# A minibinder against a phosphomevalonate dehydratase small subunit-like domain

Target sequence: MTRELSCHIGIGPQTEGIALVADDNFSARYDLDRIQGVFSRPQHKLYGQSYRDVILVLNTAKGGVATAWMLYEMTSRHIAPKAILLNQANTILAQGAALANMAMVDRFEEGDVTTLIKTGEHLIVNPALGRVTITSRV

Starting binder: QSYEAQEKQMRKWKRLFVDNGVVTEKEFDAILRGAHEFKLSTVKNIDKLLDRMDEFLEELANQ

Structure prediction before any mutation:
Amino acid sequence: MTRELSCHIGIGPQTEGIALVADDNFSARYDLDRIQGVFSRPQHKLYGQSYRDVILVLNTAKGGVATAWMLYEMTSRHIAPKAILLNQANTILAQGAALANMAMVDRFEEGDVTTLIKTGEHLIVNPALGRVTITSRV
Amino acid sequence: QSYEAQEKQMRKWKRLFVDNGVVTEKEFDAILRGAHEFKLSTVKNIDKLLDRMDEFLEELANQ
């Protein structure tokens, strides 16, 4: 059964992938090993997990421009998530996502996105329409 | 996926950070080149430069 979530119109292309979810924040500078493509900070709830080609679902982003530059770097080398879904993004991070051509959306009408999506679900993210579709494979 | 849109965004960032004295033009260009080459971590003083940029944006957001 499919479900649809509504968010603000976001940045980047339509994309699809498998969700990786945590009630935690995103800081590319401090939370990631960008060479190995994994969460590397022991206190992060996703510690040890790969973010390559997943759709990250997290609370908010930290680091502003540092994270924005690192999104661009990760995408240019193809060791990056396909999209980042947040409860709250900021303008500079959104500009960084646009520079990186990475899909990013935030502010879901249905509430806390980290509770609405479960790790392992397949998502279709359409930032231009403000829509995330959850397709269940059962 | 317009190269024109990416170049426009990059010029806005360069004006924002260089014209306001947050980083020099050479420093900005080194960051951009480092990011393109997946060598951002090798940019001289990268942690300080990123901290300056973030602090500046935080100040703007509080105005």

The target is a phosphomevalonate dehydratase small subunit-like domain-containing protein from Pseudomonadota. Its site is mostly helical, with Val65, Trp69, Tyr72, Glu73 and Arg77 along one stretch and Ile92, Gln95 and Leu99 along another. The binder meets it with three helices and a loop. All structures, and all verdicts on binding, are computed rather than measured. Each round alters the working design, the best variant so far.

## Helix 3 and the preceding loop

Round 1 makes M53A in binder helix 3, where the methionine rests against target Val65. Predicted binding is reduced. The variant cannot be placed reliably on the target, so the loss of a hydrophobic contact is only a plausible explanation.

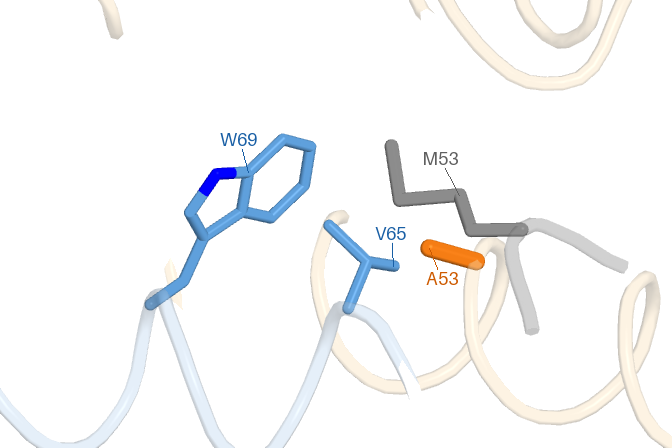
M53A beside target Val65 and Trp69, with the old side chain gray, the new one orange and target residues blue. Dashes in these pictures mark polar contacts in a single prediction; the text goes by what most predictions agree on, which may be fewer bonds.

Round 2 tries F38G, removing a loop phenylalanine that lies against target Ile35, Glu73 and Arg77. Predicted binding is greatly improved, and this becomes the working design. Gly38 only grazes Glu73 and Arg77, so added contact is not the explanation. Perhaps glycine relieves crowding or allows a more favorable loop conformation.

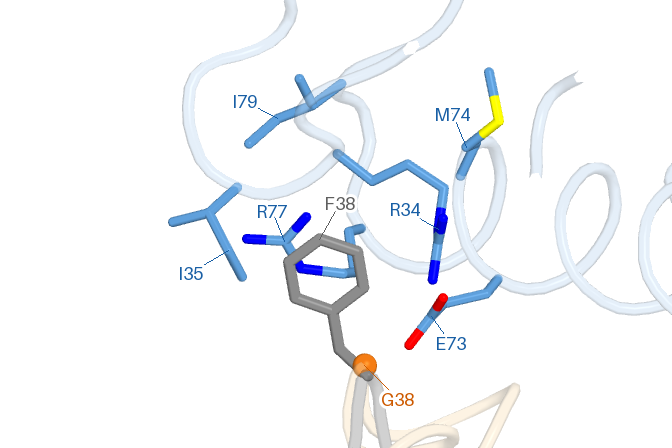
F38G with target Ile35, Glu73 and Arg77.

## Helix 1 and its neighbors

In round 3, Q6A shortens a helix 1 glutamine that touches target Leu99 and hydrogen-bonds to its backbone. The substitution is predicted to weaken binding. Alanine still reaches Leu99 but cannot form that bond, which is the likely cost.

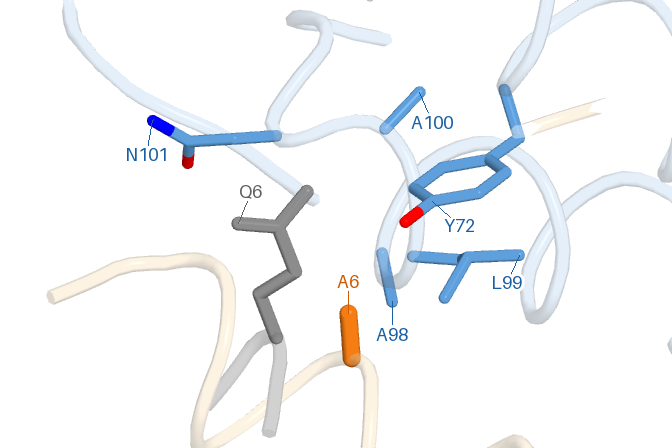
Q6A near target Ala98, Leu99 and Asn101.

Round 4 combines W13F and I31Y. Binder Trp13 contacts target Val65, Ala68, Trp69, Gln95 and Leu99 and hydrogen-bonds to Gln95, while binder Ile31 touches Trp69. Predicted binding is sharply reduced, and no dependable bound arrangement emerges. Phenylalanine lacks tryptophan's hydrogen-bond donor and tyrosine may crowd Trp69, but their effects cannot be separated.

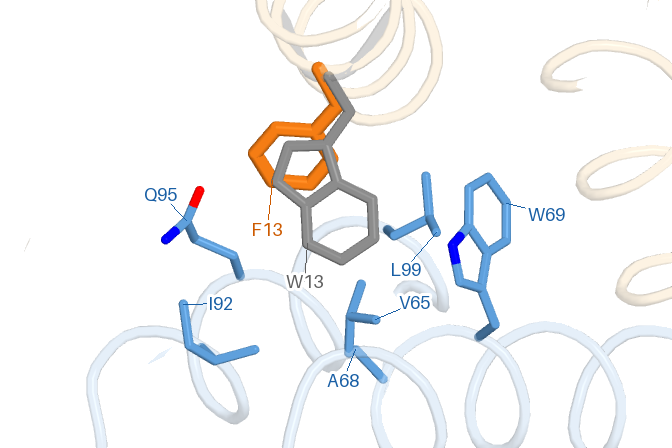
W13F laid onto the earlier design's pose, with target Val65, Trp69, Gln95 and Leu99.

Round 5 pairs G38R, at the glycine skimming target Glu73 and Arg77, with L57Y, at a helix 3 leucine touching target Ile92. Together they are predicted to weaken binding greatly. Arg38 hardly meets Arg77, while Tyr57 contacts both Ile92 and target Val65. Repulsion between the arginines, lost loop flexibility or tyrosine's bulk could each contribute.

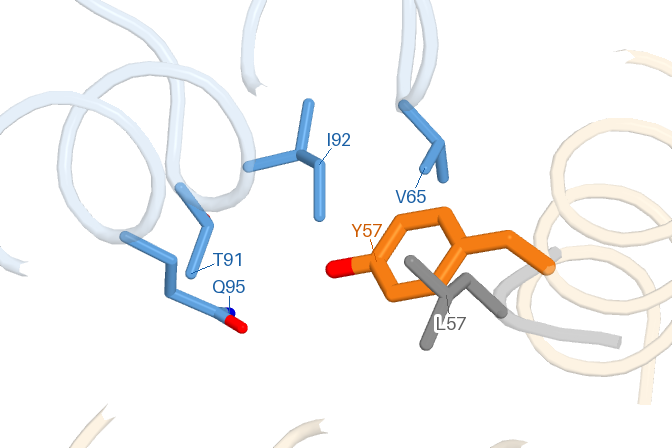
L57Y with target Val65, Ile92 and Gln95.

Round 6 brings M10W and M53L. Binder Met10 lies against target Tyr72 and Leu99, and binder Met53 against target Val65. Predicted binding falls steeply. Trp10 adds target Ala68 and Trp69 to that position's contacts, while Leu53 trades Val65 for Trp69. Both now meet the same ring and may compete for space, though neither can be blamed alone.

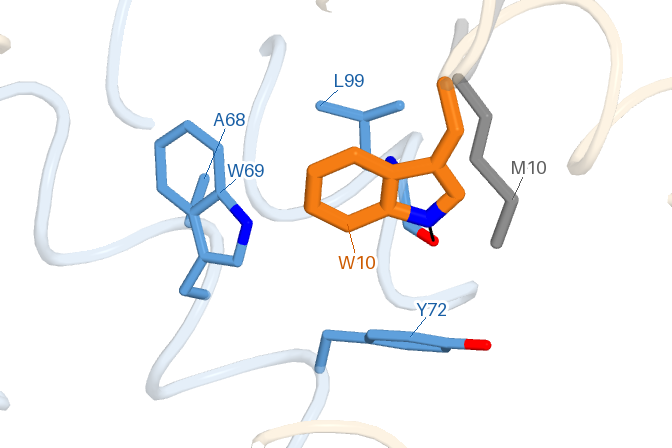
M10W among target Ala68, Trp69, Tyr72 and Leu99.

With Q6M, round 7 returns to the glutamine bonded to the backbone of target Leu99. Predicted binding is reduced. Methionine reaches target Tyr72, Leu99 and Asn101, but this broader contact apparently does not repay the missing hydrogen bond.

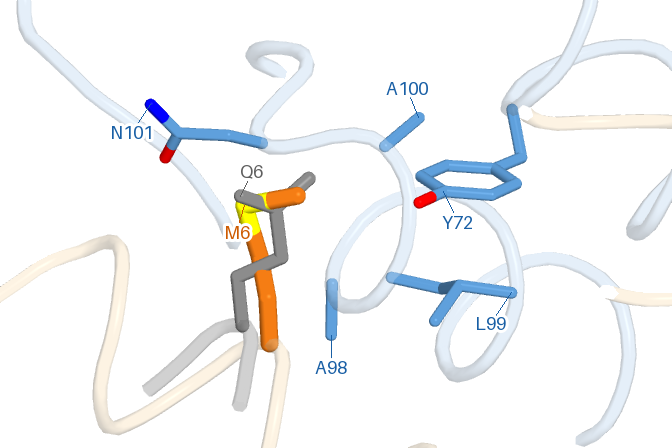
Q6M with target Tyr72, Leu99 and Asn101.

## Helices 1 and 2 around target Trp69 and Tyr72

Round 8 makes H36T in helix 2, where the histidine leans on target Tyr72 and hydrogen-bonds to it. Predicted binding is essentially unchanged, and the working design keeps His36. Threonine preserves a hydrogen bond without the packing, suggesting that the polar contact suffices here.

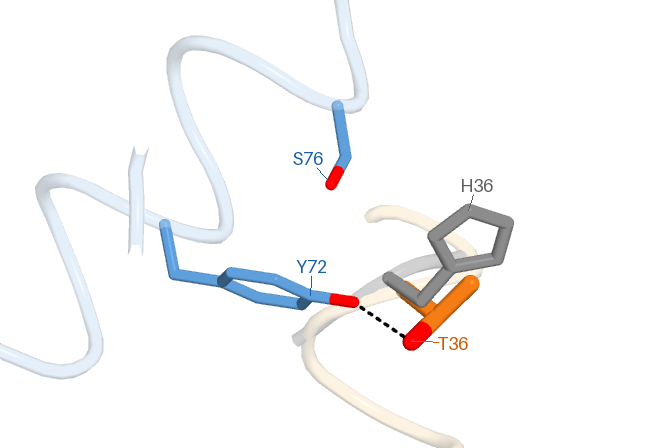
H36T beside target Tyr72 and Ser76.

Round 9 tests W13R, replacing the ring that spans target Val65, Ala68, Trp69, Gln95 and Leu99. The predicted weakening is large. Arginine makes only glancing contacts, and both it and binder Gln9 lack the former hydrogen bonds to Gln95. A flexible, charged chain probably fills this largely nonpolar space poorly.

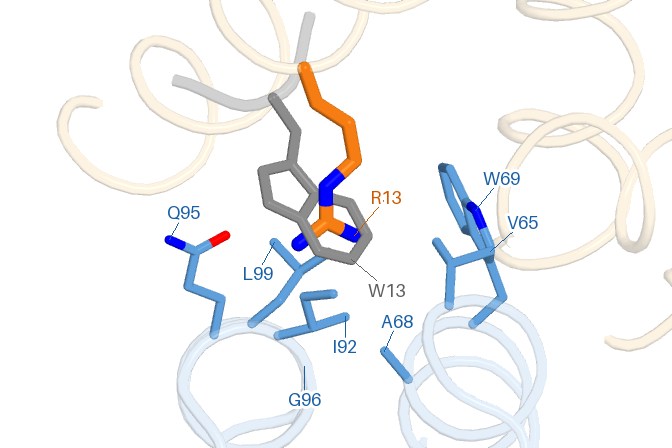
W13R with target Trp69, Gln95, Gly96 and Leu99.

In round 10, Q6L puts leucine in place of the glutamine that contacts target Leu99 and bonds to its backbone. This is predicted to weaken binding. Leu6 keeps the contact but loses the bond, as alanine and methionine do. New hydrogen bonds from the helix 2 backbone to target Ser76 seem insufficient to compensate.

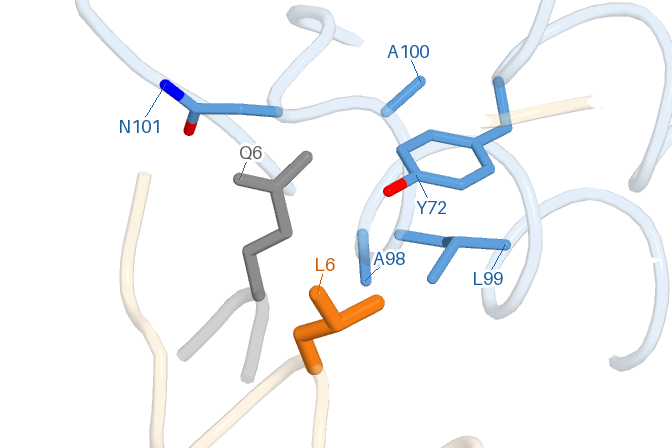
Q6L near target Ala98, Leu99 and Asn101.

Round 11 makes F28L at a helix 2 phenylalanine lying against target Trp69. Predicted binding is reduced. Leucine still touches Trp69, but binder Leu50 no longer does, and helix 1 loses contacts with target Ala98 and Tyr72. The aromatic ring may seat the helices better.

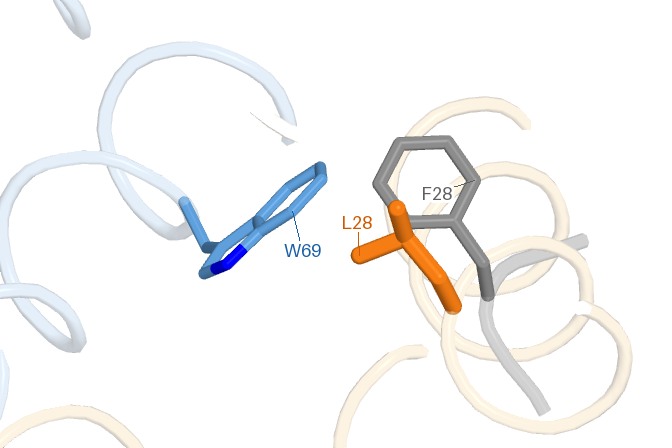
F28L beside target Trp69.

## Helices 1 and 3 between target Val65 and Leu99

Round 12 combines M10A and I46F. Binder Met10 touches target Tyr72 and Leu99, whereas Ile46, in helix 3, has no consistent target partner. Predicted binding is improved, and both substitutions join F38G in the working design. Ala10 just brushes Leu99, and Phe46 lightly meets target Trp69 and Met70. The binder backbone also gains hydrogen bonds, from Ala35 and His36 to target Ser76 and from Gly38 to target Arg77. The binder may settle more favorably, but the credit belongs to the pair.

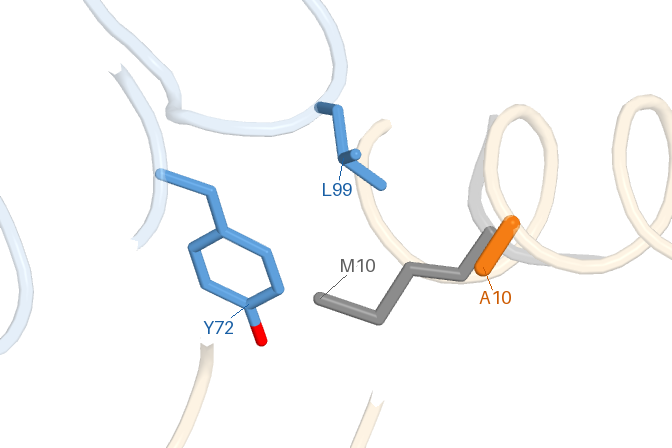
M10A with target Tyr72 and Leu99.

Round 13 tries W13V, at the tryptophan that bridges both helical stretches of the site and bonds to target Gln95. Binding is predicted to weaken. Valine retains only target Trp69, and binder Gln9 also loses hold of Gln95. The side chain seems too short to span the site and offers no hydrogen-bond donor.

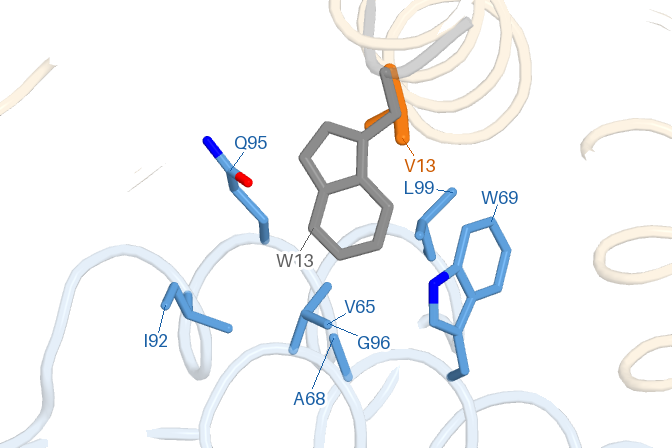
W13V among target Val65, Trp69, Gln95 and Leu99.

Round 14 joins Q6Y with L57F. Binder Gln6 now touches target Asn101 as well as bonding to target Leu99, and binder Leu57 contacts target Ile92. Predicted binding is greatly reduced. Tyr6 lies against target Trp69, Tyr72 and Leu99 without the backbone bond, Phe57 adds target Val65, and binder Gln9 loses its bond to target Gln95. The missing hydrogen bonds are plausible causes, though bulk at position 57 may also matter.

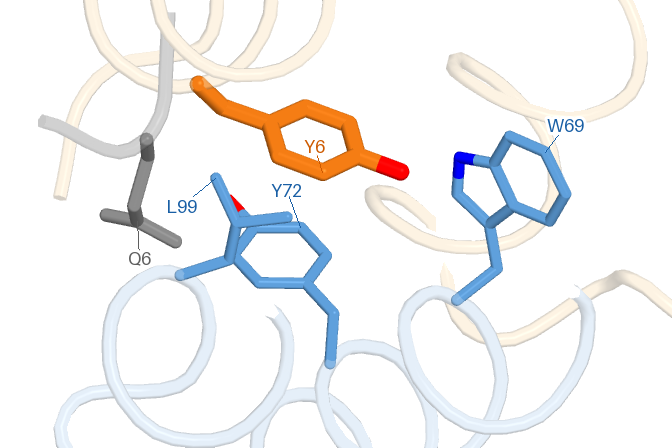
Q6Y with target Trp69, Tyr72 and Leu99, the old binder laid onto the new pose.

## Helix 3 and the loop along target Ala66 to Glu73

Round 15 makes L50T, where the helix 3 leucine sits against target Val65 and Ala66. It is predicted to strengthen binding and enters the working design. Threonine keeps both partners, while binder Trp13, Ala35 and Phe46 gain contacts with target Ile92, Trp69 and Ala66, respectively. Although binder Met53 loses Trp69, the smaller side chain may let the surfaces fit more closely overall.

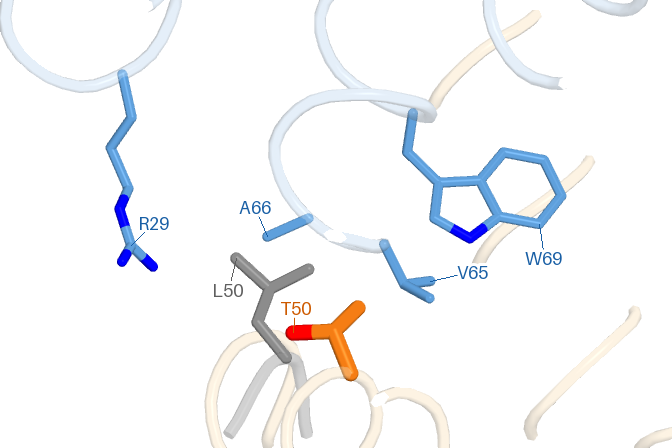
L50T with target Arg29, Val65, Ala66 and Trp69.

Round 16 tests L40I at a loop leucine that contacts target Trp69, Met70 and Glu73 and bonds through its backbone to Glu73. Predicted binding stays about the same, so Leu40 remains. Isoleucine loses Met70 but preserves the other interactions, which are apparently enough.

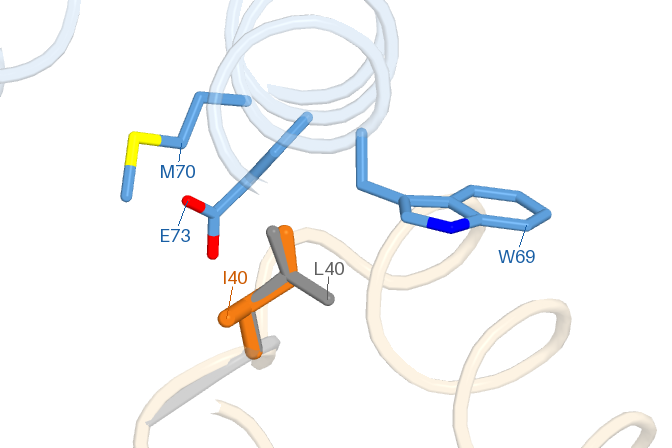
L40I beside target Trp69, Met70 and Glu73.

## The whole interface

The best design carries M10A, F38G, I46F and L50T. Its interface is confidently modelled, and its predicted binding is greatly improved over the start.

Final binder: QSYEAQEKQARKWKRLFVDNGVVTEKEFDAILRGAHEGKLSTVKNFDKLTDRMDEFLEELANQ

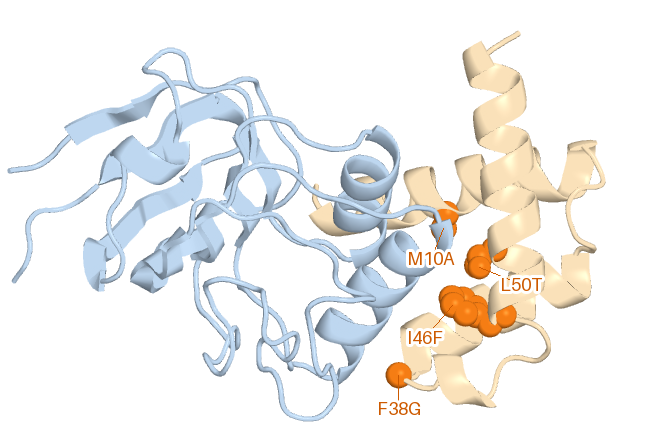
The final complex, with the target pale blue, the binder pale orange and side chains that differ from the start as orange spheres.

The predictions favor a binder whose first helix combines packing with specific hydrogen bonds: Trp13 spanning the site, Trp13 and Gln9 bonding to target Gln95, and Gln6 bonding to the backbone of target Leu99. Around target Trp69 they favor hydrophobic side chains, with phenylalanine over leucine at binder position 28 and either leucine or isoleucine at 40. Histidine or threonine at 36 can bond to target Tyr72.

Small residues are preferred at binder positions 38 (glycine) and 50 (threonine), and alanine at 10 is favored together with phenylalanine at 46. Methionine at 53, against target Val65, fares better than alanine. The predictions argue against replacing Trp13 or making position 6 nonpolar. They also cast doubt on aromatic residues at 10, 31 and 57, although these appear only alongside other substitutions.